# Reading a nanobody interface with Csm2, side chain by side chain

The target is the CRISPR type III A-associated protein Csm2 from Thermotogota.

Target sequence: MNLSSMDFEDIEKRAQDIVEKLSGGKGDGQGYSSFVRNLYDIVRKINYTGNASIVKAKILLLYHISRKMDKKGKEEKKTLEELRKVLIGACNEMIEAGDEKKEEIFNKLKIFLQALIAGMKYKEVMNTMSRGR

Starting nanobody, numbered sequentially along the chain: QVQLQESGGGLVQAGGSLRLSCAASGSTSNIIYTGWYRQAPGKEREFVAAIIVFSTKYYADSVKGRFTISRDNAKNTVYLQMNSLKPEDTAVYYCAVFTIDDVDEDYWGQGTQVTVSS

Backbone model:
């Protein structure tokens, strides 16, 4: 499902589902925090009014996700493919959309990535504070 | 830079209610995670509740169903509504935030005391 058809609450829920899968159920997600922050940095710099900027971002996202998949197990690769589909799908929608829709999709894409980062922070908190008691 | 001010603590009888506030000032648009934590005498600090980005909320099992976290974006304030309070909820309660731009630093409030008498 593409981001353009989701409200912000559903976008956040989808992000948390991905966080759970990348955390391996019991993991803390620390191996993914810098990875997701790099993806957010690529997206936040998009000039969504220019298709060239969106295409450049798409290429960078593909490169970083493909690099992260290297030597990962089957379930992690499946989850990273899911993430790729969300991010690349949003970029493709922005390329095809008119200007107002481009901005809407761009804002949803940013929220999705922020939710991934915040969810990983929650996992870090739960792993460090709950275990430390 | 974010500054946090907690308020709303106090003394309450078991079964009662309190609402804690965590008011944020400074670069508040960059906050993507706000959490409540508590520390009772002689115990380690523990997680209570969190709210992220738009609306997703998390609760410790010990408070689920009794405590509710919420946010008023117009006031840059996060609330913790604490109902059906028990003596074991007695602690100093802290709020902390995590921002998208400062990945290595959490910002903490000073804490507010909650005391629940039997």
């Amino acid at each position: 499902m593409n981001l353009s058809s989701m409200d912000f609450e559903d976008i956040e829920k989808r992000a948390q589902d991905i966080v759970e899968k990348l955390s391996g159920g019991k993991g803390d997600g620390q191996g993914y925090s810098s990875f997701v922050r790099n993806l957010y940095d690529i997206v936040r710099k998009i000039n969504y009014t220019g298709n060239a900027s969106i295409v450049k971002a798409k290429i960078l996202l593909l490169y970083h996700i493909s690099r992260k998949m290297d030597k990962k197990g089957k379930e992690e690769k499946k989850t990273l493919e899911e993430l790729r589909k969300v991010l690349i799908g949003a970029c493709n929608e922005m390329i095809e959309a008119g200007d107002e829709k481009k901005e809407e999709i761009f804002n949803k894409l940013k929220i999705f990535l922020q939710a991934l980062i915040a969810g990983m922070k929650y996992k870090e908190v739960m792993n460090t504070m709950s275990r430390g008691r | 830079q974010v500054q946090l001010q907690e308020s709303g603590g106090g003394l309450v009888q078991a079964g009662g209610s309190l609402r804690l506030s965590c008011a944020a000032s400074g670069s508040t648009s960059n906050i993507i995670y706000t959490g409540w934590y508590r520390q009772a005498p002689g115990k380690e600090r523990e997680f209570v509740a969190a709210i992220i980005v738009f609306s997703t909320k998390y609760y410790a099992d010990s408070v689920k169903g009794r405590f509710t976290i919420s946010r008023d974006n117009a006031k840059n304030t996060v609330y913790l509504q604490m109902n059906s309070l028990k003596p074991e909820d007695t602690a100093v309660y802290y709020c902390a935030v995590f921002t998208i731009d400062d990945v290595d630093e959490d910002y903490w409030g000073q804490g507010t005391q909650v005391t629940v008498s039997s």

All structures here are computed, and each reported shift in binding reflects how a structure prediction model scores that variant's interface, with nothing measured.

## CDR2 and CDR1 against the target's helices

The first mutant, S55G in the binder's CDR2, is expected to be a much weaker binder than the starting design. Glycine keeps serine's backbone hydrogen bond to target E12, but binder I32 loses contact with target Q114, and binder V53 with target I111 and Q114. The flexibility of glycine may unsettle the loop and its neighbors. The starting design remains the baseline, the best design so far and the parent of the next mutant.

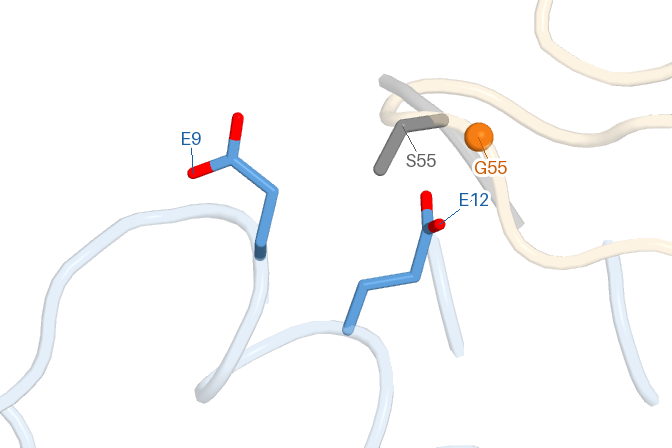
S55G beside target E9 and E12, with the old side chain in gray, the new one in orange and target residues in blue. Throughout, dashed lines are the polar contacts of just the one model drawn; the text follows the consensus of the predictions, so the two can differ.

Y33F, in CDR1, is predicted to be advantageous and becomes the baseline. Both rings lie against target K121 and Y122, so the contacts do not explain the gain. One possibility is that tyrosine's hydroxyl is partly buried there without a good partner.

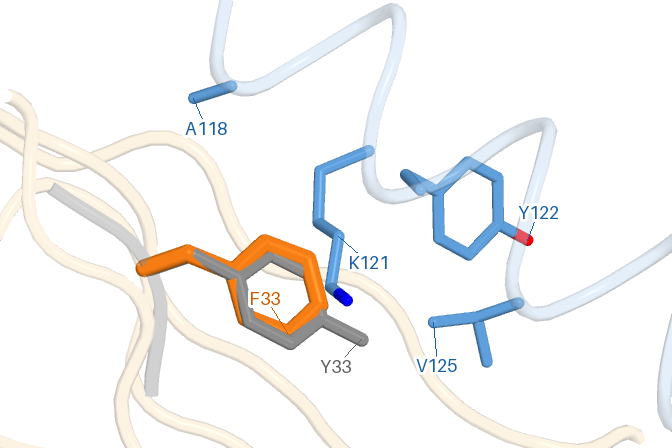
Y33F with target A118, K121, Y122 and V125.

With Y58Q in CDR2, predicted affinity is far lower, and tyrosine stays. Y58 rests on target Y122 and hydrogen-bonds to target Q16, whereas glutamine keeps only the Y122 contact. Elsewhere, binder F98 leaves target I117 and binder D104 gains a salt bridge to target R37. Either the missing ring or the missing hydrogen bond could be responsible, and this mutant cannot separate them.

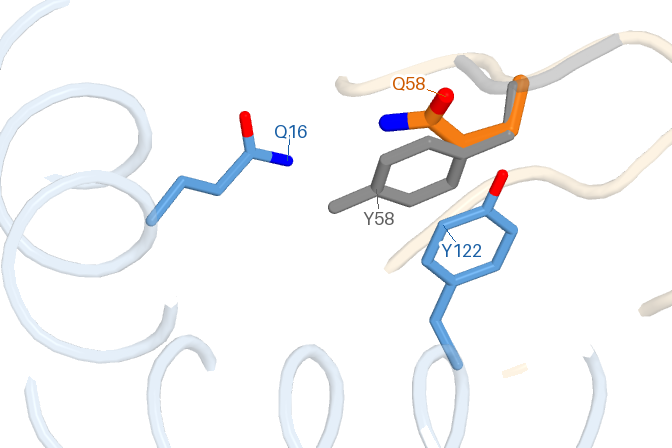
Y58Q next to target Q16 and Y122.

## CDR3 and the surface around target R37 and I117

I100L, in CDR3, is superior by the score and is carried forward. Leucine keeps isoleucine's contacts with target Y40 and I117 and also reaches target R37. Around that arginine, binder D101 adds a backbone hydrogen bond and binder D104 adds packing and a salt bridge, while binder V103 withdraws. Binder F98 also gives up target I117. Moving the side chain's branch point outward seems to let this acidic loop settle around the positive charge.

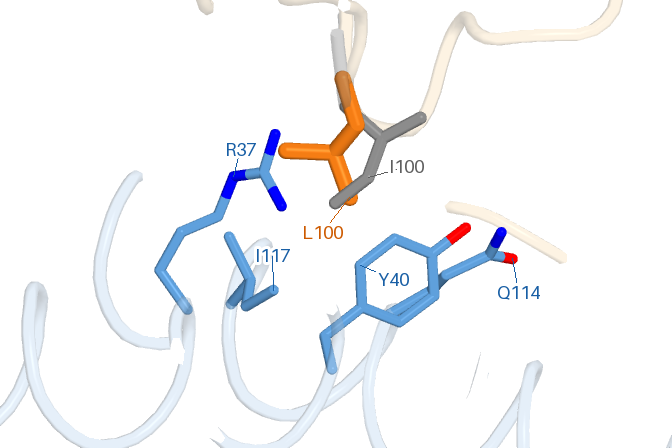
I100L among target R37, Y40, Q114 and I117.

In the same loop, F98L lowers predicted affinity and is dropped. Leucine touches target K121 just as phenylalanine does, so the cost may be indirect. Binder L100 shifts from target R37 and I117 to Q114, and binder D101 loses its hydrogen bond to R37, although binder V103 returns there.

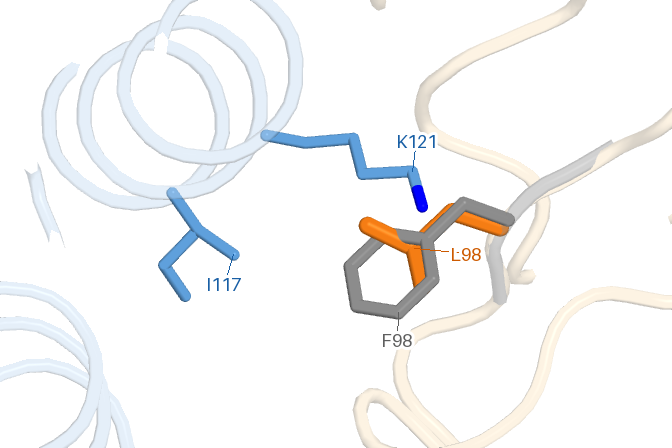
F98L near target I117 and K121.

## The rings facing target K121 and Y122

F33Y, which restores the original CDR1 residue, is inferior by the score. The ring still meets target K121 and Y122, while packing is lost between binder V53 and target I111 and between binder D104 and target R37. Phenylalanine stays, having now been favored with either isoleucine or leucine at binder position 100.

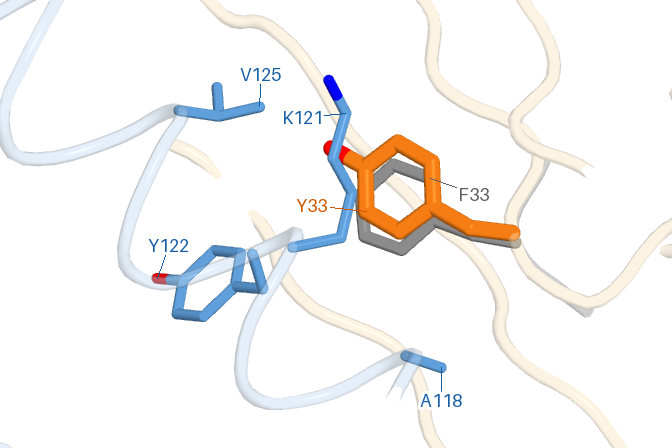
F33Y with target A118, K121, Y122 and V125.

Y58H is predicted to be damaging, so the baseline holds. Histidine stays against target Y122 but lacks tyrosine's hydrogen bond to target Q16. Binder I52 and D104 lose packing on target E12 and R37 respectively, while binder V53 picks up target A115. The penalty is smaller than with glutamine, which suggests that a small, polar ring is a partial substitute.

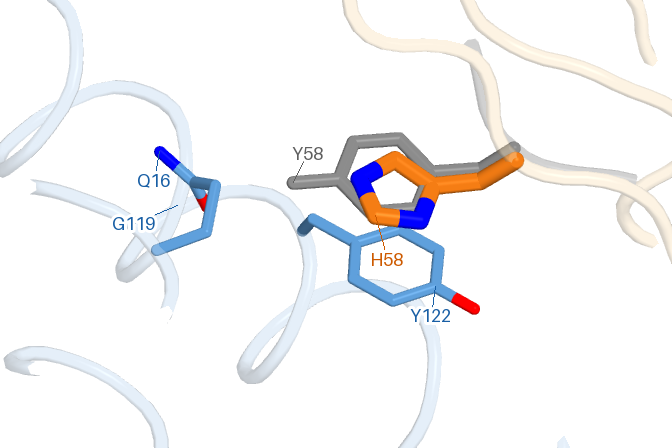
Y58H beside target Q16, G119 and Y122.

The F98I mutant is expected to be a far weaker binder and is set aside. Position 98 still contacts target K121, but binder F33 no longer does, and binder L100 again trades target R37 and I117 for Q114. Isoleucine branches right next to the backbone, which may disturb the neighboring side chains more than leucine does.

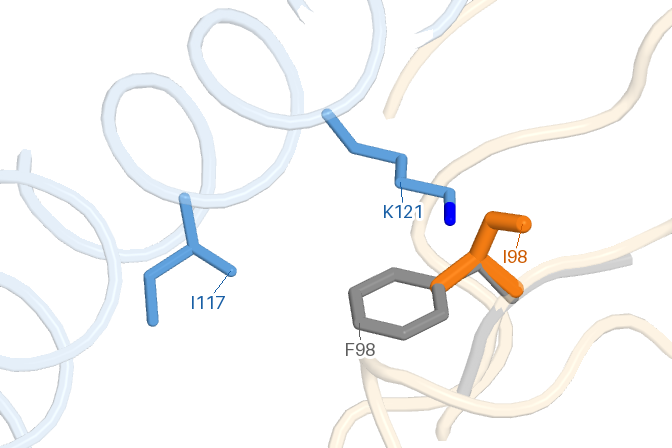
F98I near target I117 and K121.

## The tips of CDR3 and CDR2

Predicted affinity is lower with L100W, and leucine is retained. Tryptophan keeps target Y40 and reaches target R44, but gives up target R37 and I117. The hydrogen bond and salt bridge from binder D101 and D104 to R37 disappear too. The large ring probably does not fit the loop arrangement that leucine supports.

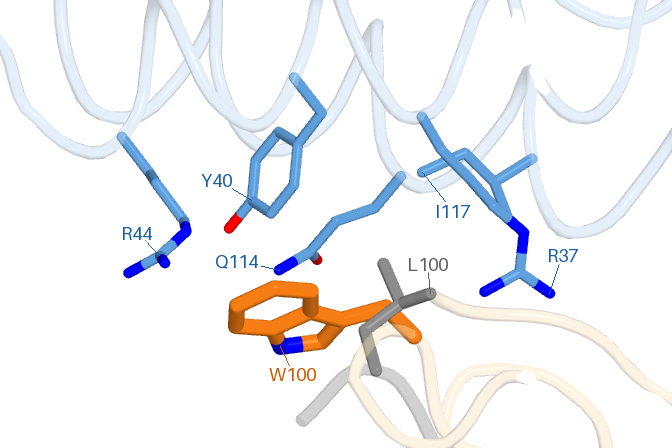
L100W among target R37, Y40, R44, Q114 and I117.

F54V, in CDR2, is expected to give a stronger binder and joins the baseline. Like phenylalanine, valine sits against target F8, E9 and E12 and makes a backbone hydrogen bond to E12. The only difference is that binder V53 loses target I111, so the contacts offer no clear reason for the gain. A compact side chain may simply fit more easily.

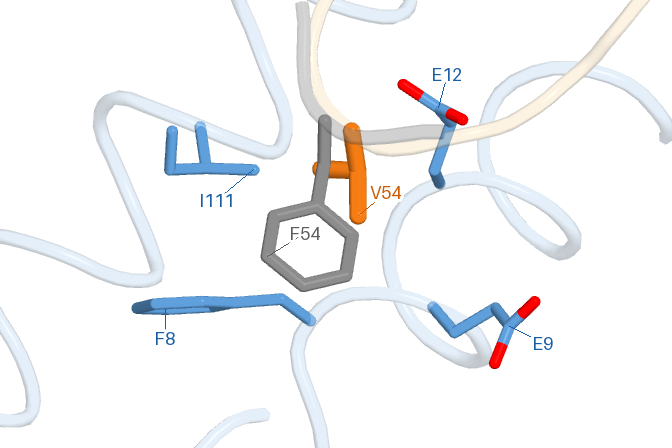
F54V with target F8, E9, E12 and I111.

## The loop flanks near target K121 and A118

On this baseline, F98L is predicted to be tolerated, with no real gain, so F98 stays. The contact with target K121 persists, and binder D101 again loses its bond to target R37. This time, however, binder L100 holds on to target R37 and I117, which may explain the milder result. The two F98L mutants differ only at position 54, so a change in one loop can alter the predicted effect of a change in another.

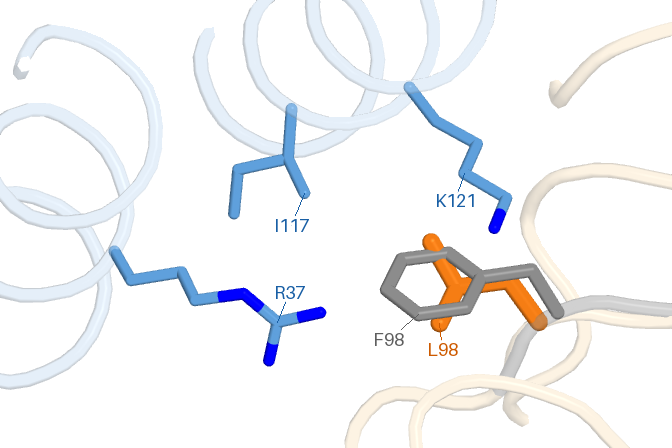
F98L alongside target R37, I117 and K121.

I52L, in CDR2, leaves predicted affinity about level and is not adopted. Leucine keeps the contacts with target Q16 and A118 but loses target E12, and binder V53 gains target A115. Binder Y58 also loses its hydrogen bond to Q16, a hint that this bond contributes little.

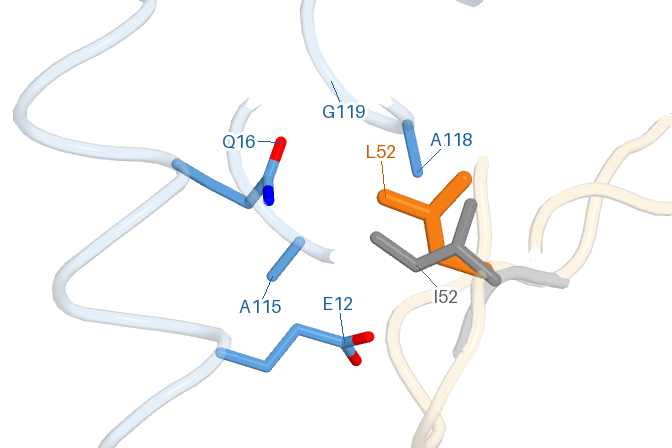
I52L among target E12, Q16, A115, A118 and G119.

## Around the target's polar residues E12, Q114, Q16 and R37

V53N, in CDR2, is far inferior by the score and is discarded. Valine presses against target Q114 while its backbone hydrogen-bonds to target E12. Asparagine replaces both interactions with a hydrogen bond to Q114. Binder I32, L100 and D101 also lose their respective contacts with target Q114, I117 and R37. The new polar bond apparently cannot repay the disruption.

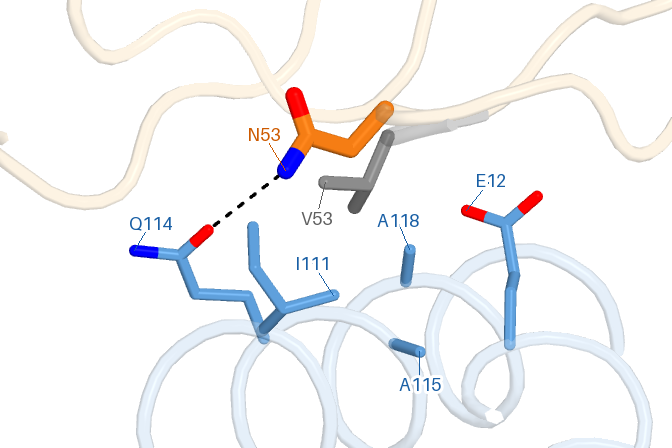
V53N with target E12, I111, Q114, A115 and A118.

Y58F is expected to bind about as well as the baseline, which keeps its tyrosine. Phenylalanine preserves the packing on target Y122 and cannot hydrogen-bond to target Q16. Glutamine and histidine lose that same bond and fare worse, so the useful feature is probably the six-membered aromatic ring.

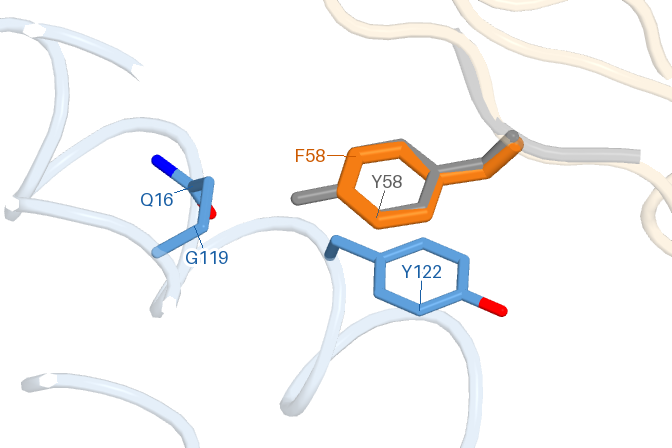
Y58F beside target Q16, G119 and Y122.

D101K, a charge reversal in CDR3, is predicted to be neutral and is not carried forward. Both residues bond to target R37 through the backbone, which likely explains why the side chain's charge matters so little, even near an arginine.

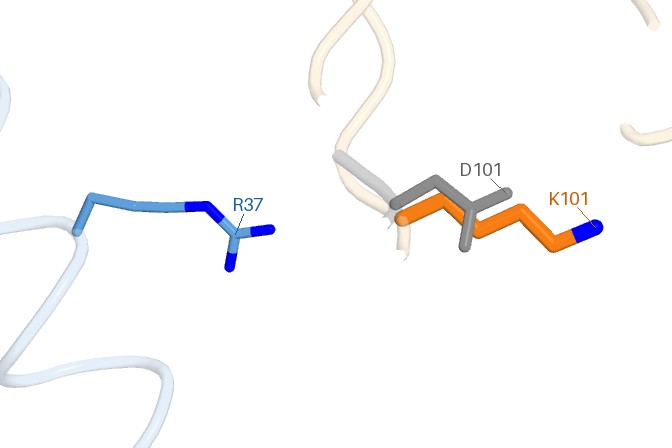
D101K next to target R37.

V53S is predicted to be severely damaging, and valine remains. Serine makes its own hydrogen bond to target E12, but valine's backbone bond to E12 and its packing on target Q114 are both gone. Together with V53N, this suggests that the position needs a nonpolar side chain to seat the loop, despite its polar partners.

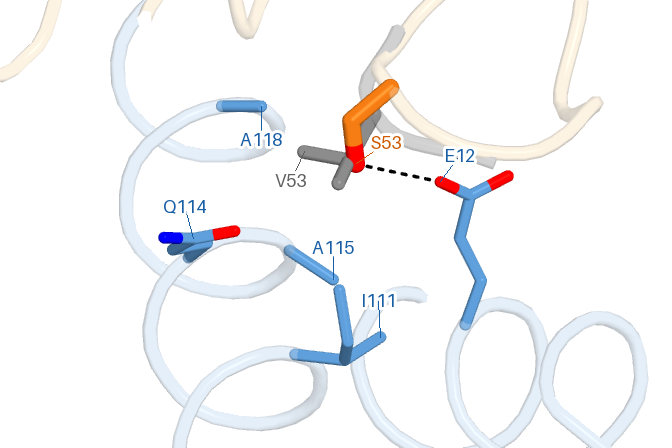
V53S with target E12, I111, Q114, A115 and A118.

## The whole interface

The best design combines Y33F, F54V and I100L. Its predicted affinity is far higher than that of the starting nanobody, and its interface is modelled with confidence.

Final sequence: QVQLQESGGGLVQAGGSLRLSCAASGSTSNIIFTGWYRQAPGKEREFVAAIIVVSTKYYADSVKGRFTISRDNAKNTVYLQMNSLKPEDTAVYYCAVFTLDDVDEDYWGQGTQVTVSS

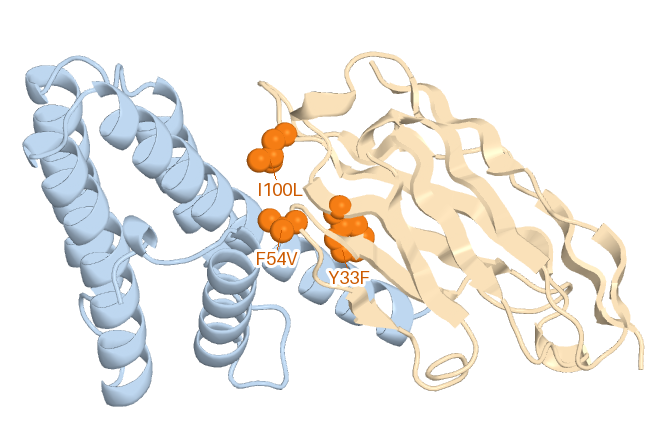
The final complex, with the target in pale blue, the binder in pale orange and the side chains that differ from the start as orange spheres.

Against Csm2, the predictions favor well-fitted nonpolar side chains amid hydrogen bonds and salt bridges. In the binder's CDR2, the backbone of residues 53 to 56 grips target E12, and the preferred residues are valine at 53 and 54 and serine at 55. Near target K121 and Y122, binder rings are favored: phenylalanine at 33, tyrosine or phenylalanine at 58, and phenylalanine as the most dependable choice at 98.

In CDR3, leucine at 100 spans target R37, Y40 and I117, while binder D102, D104 and D106 pair with target R44, R37 and K121 respectively. Those aspartates are untested, as are binder I32 and the framework residues Y37 and F47, which add further packing.

The predictions argue against glycine at binder position 55, polar replacements at 53, glutamine or histidine at 58, isoleucine at 98 and tryptophan at 100. They favor side chains that keep the loops seated on target E12 and R37 over ones that only add bulk or a new hydrogen bond.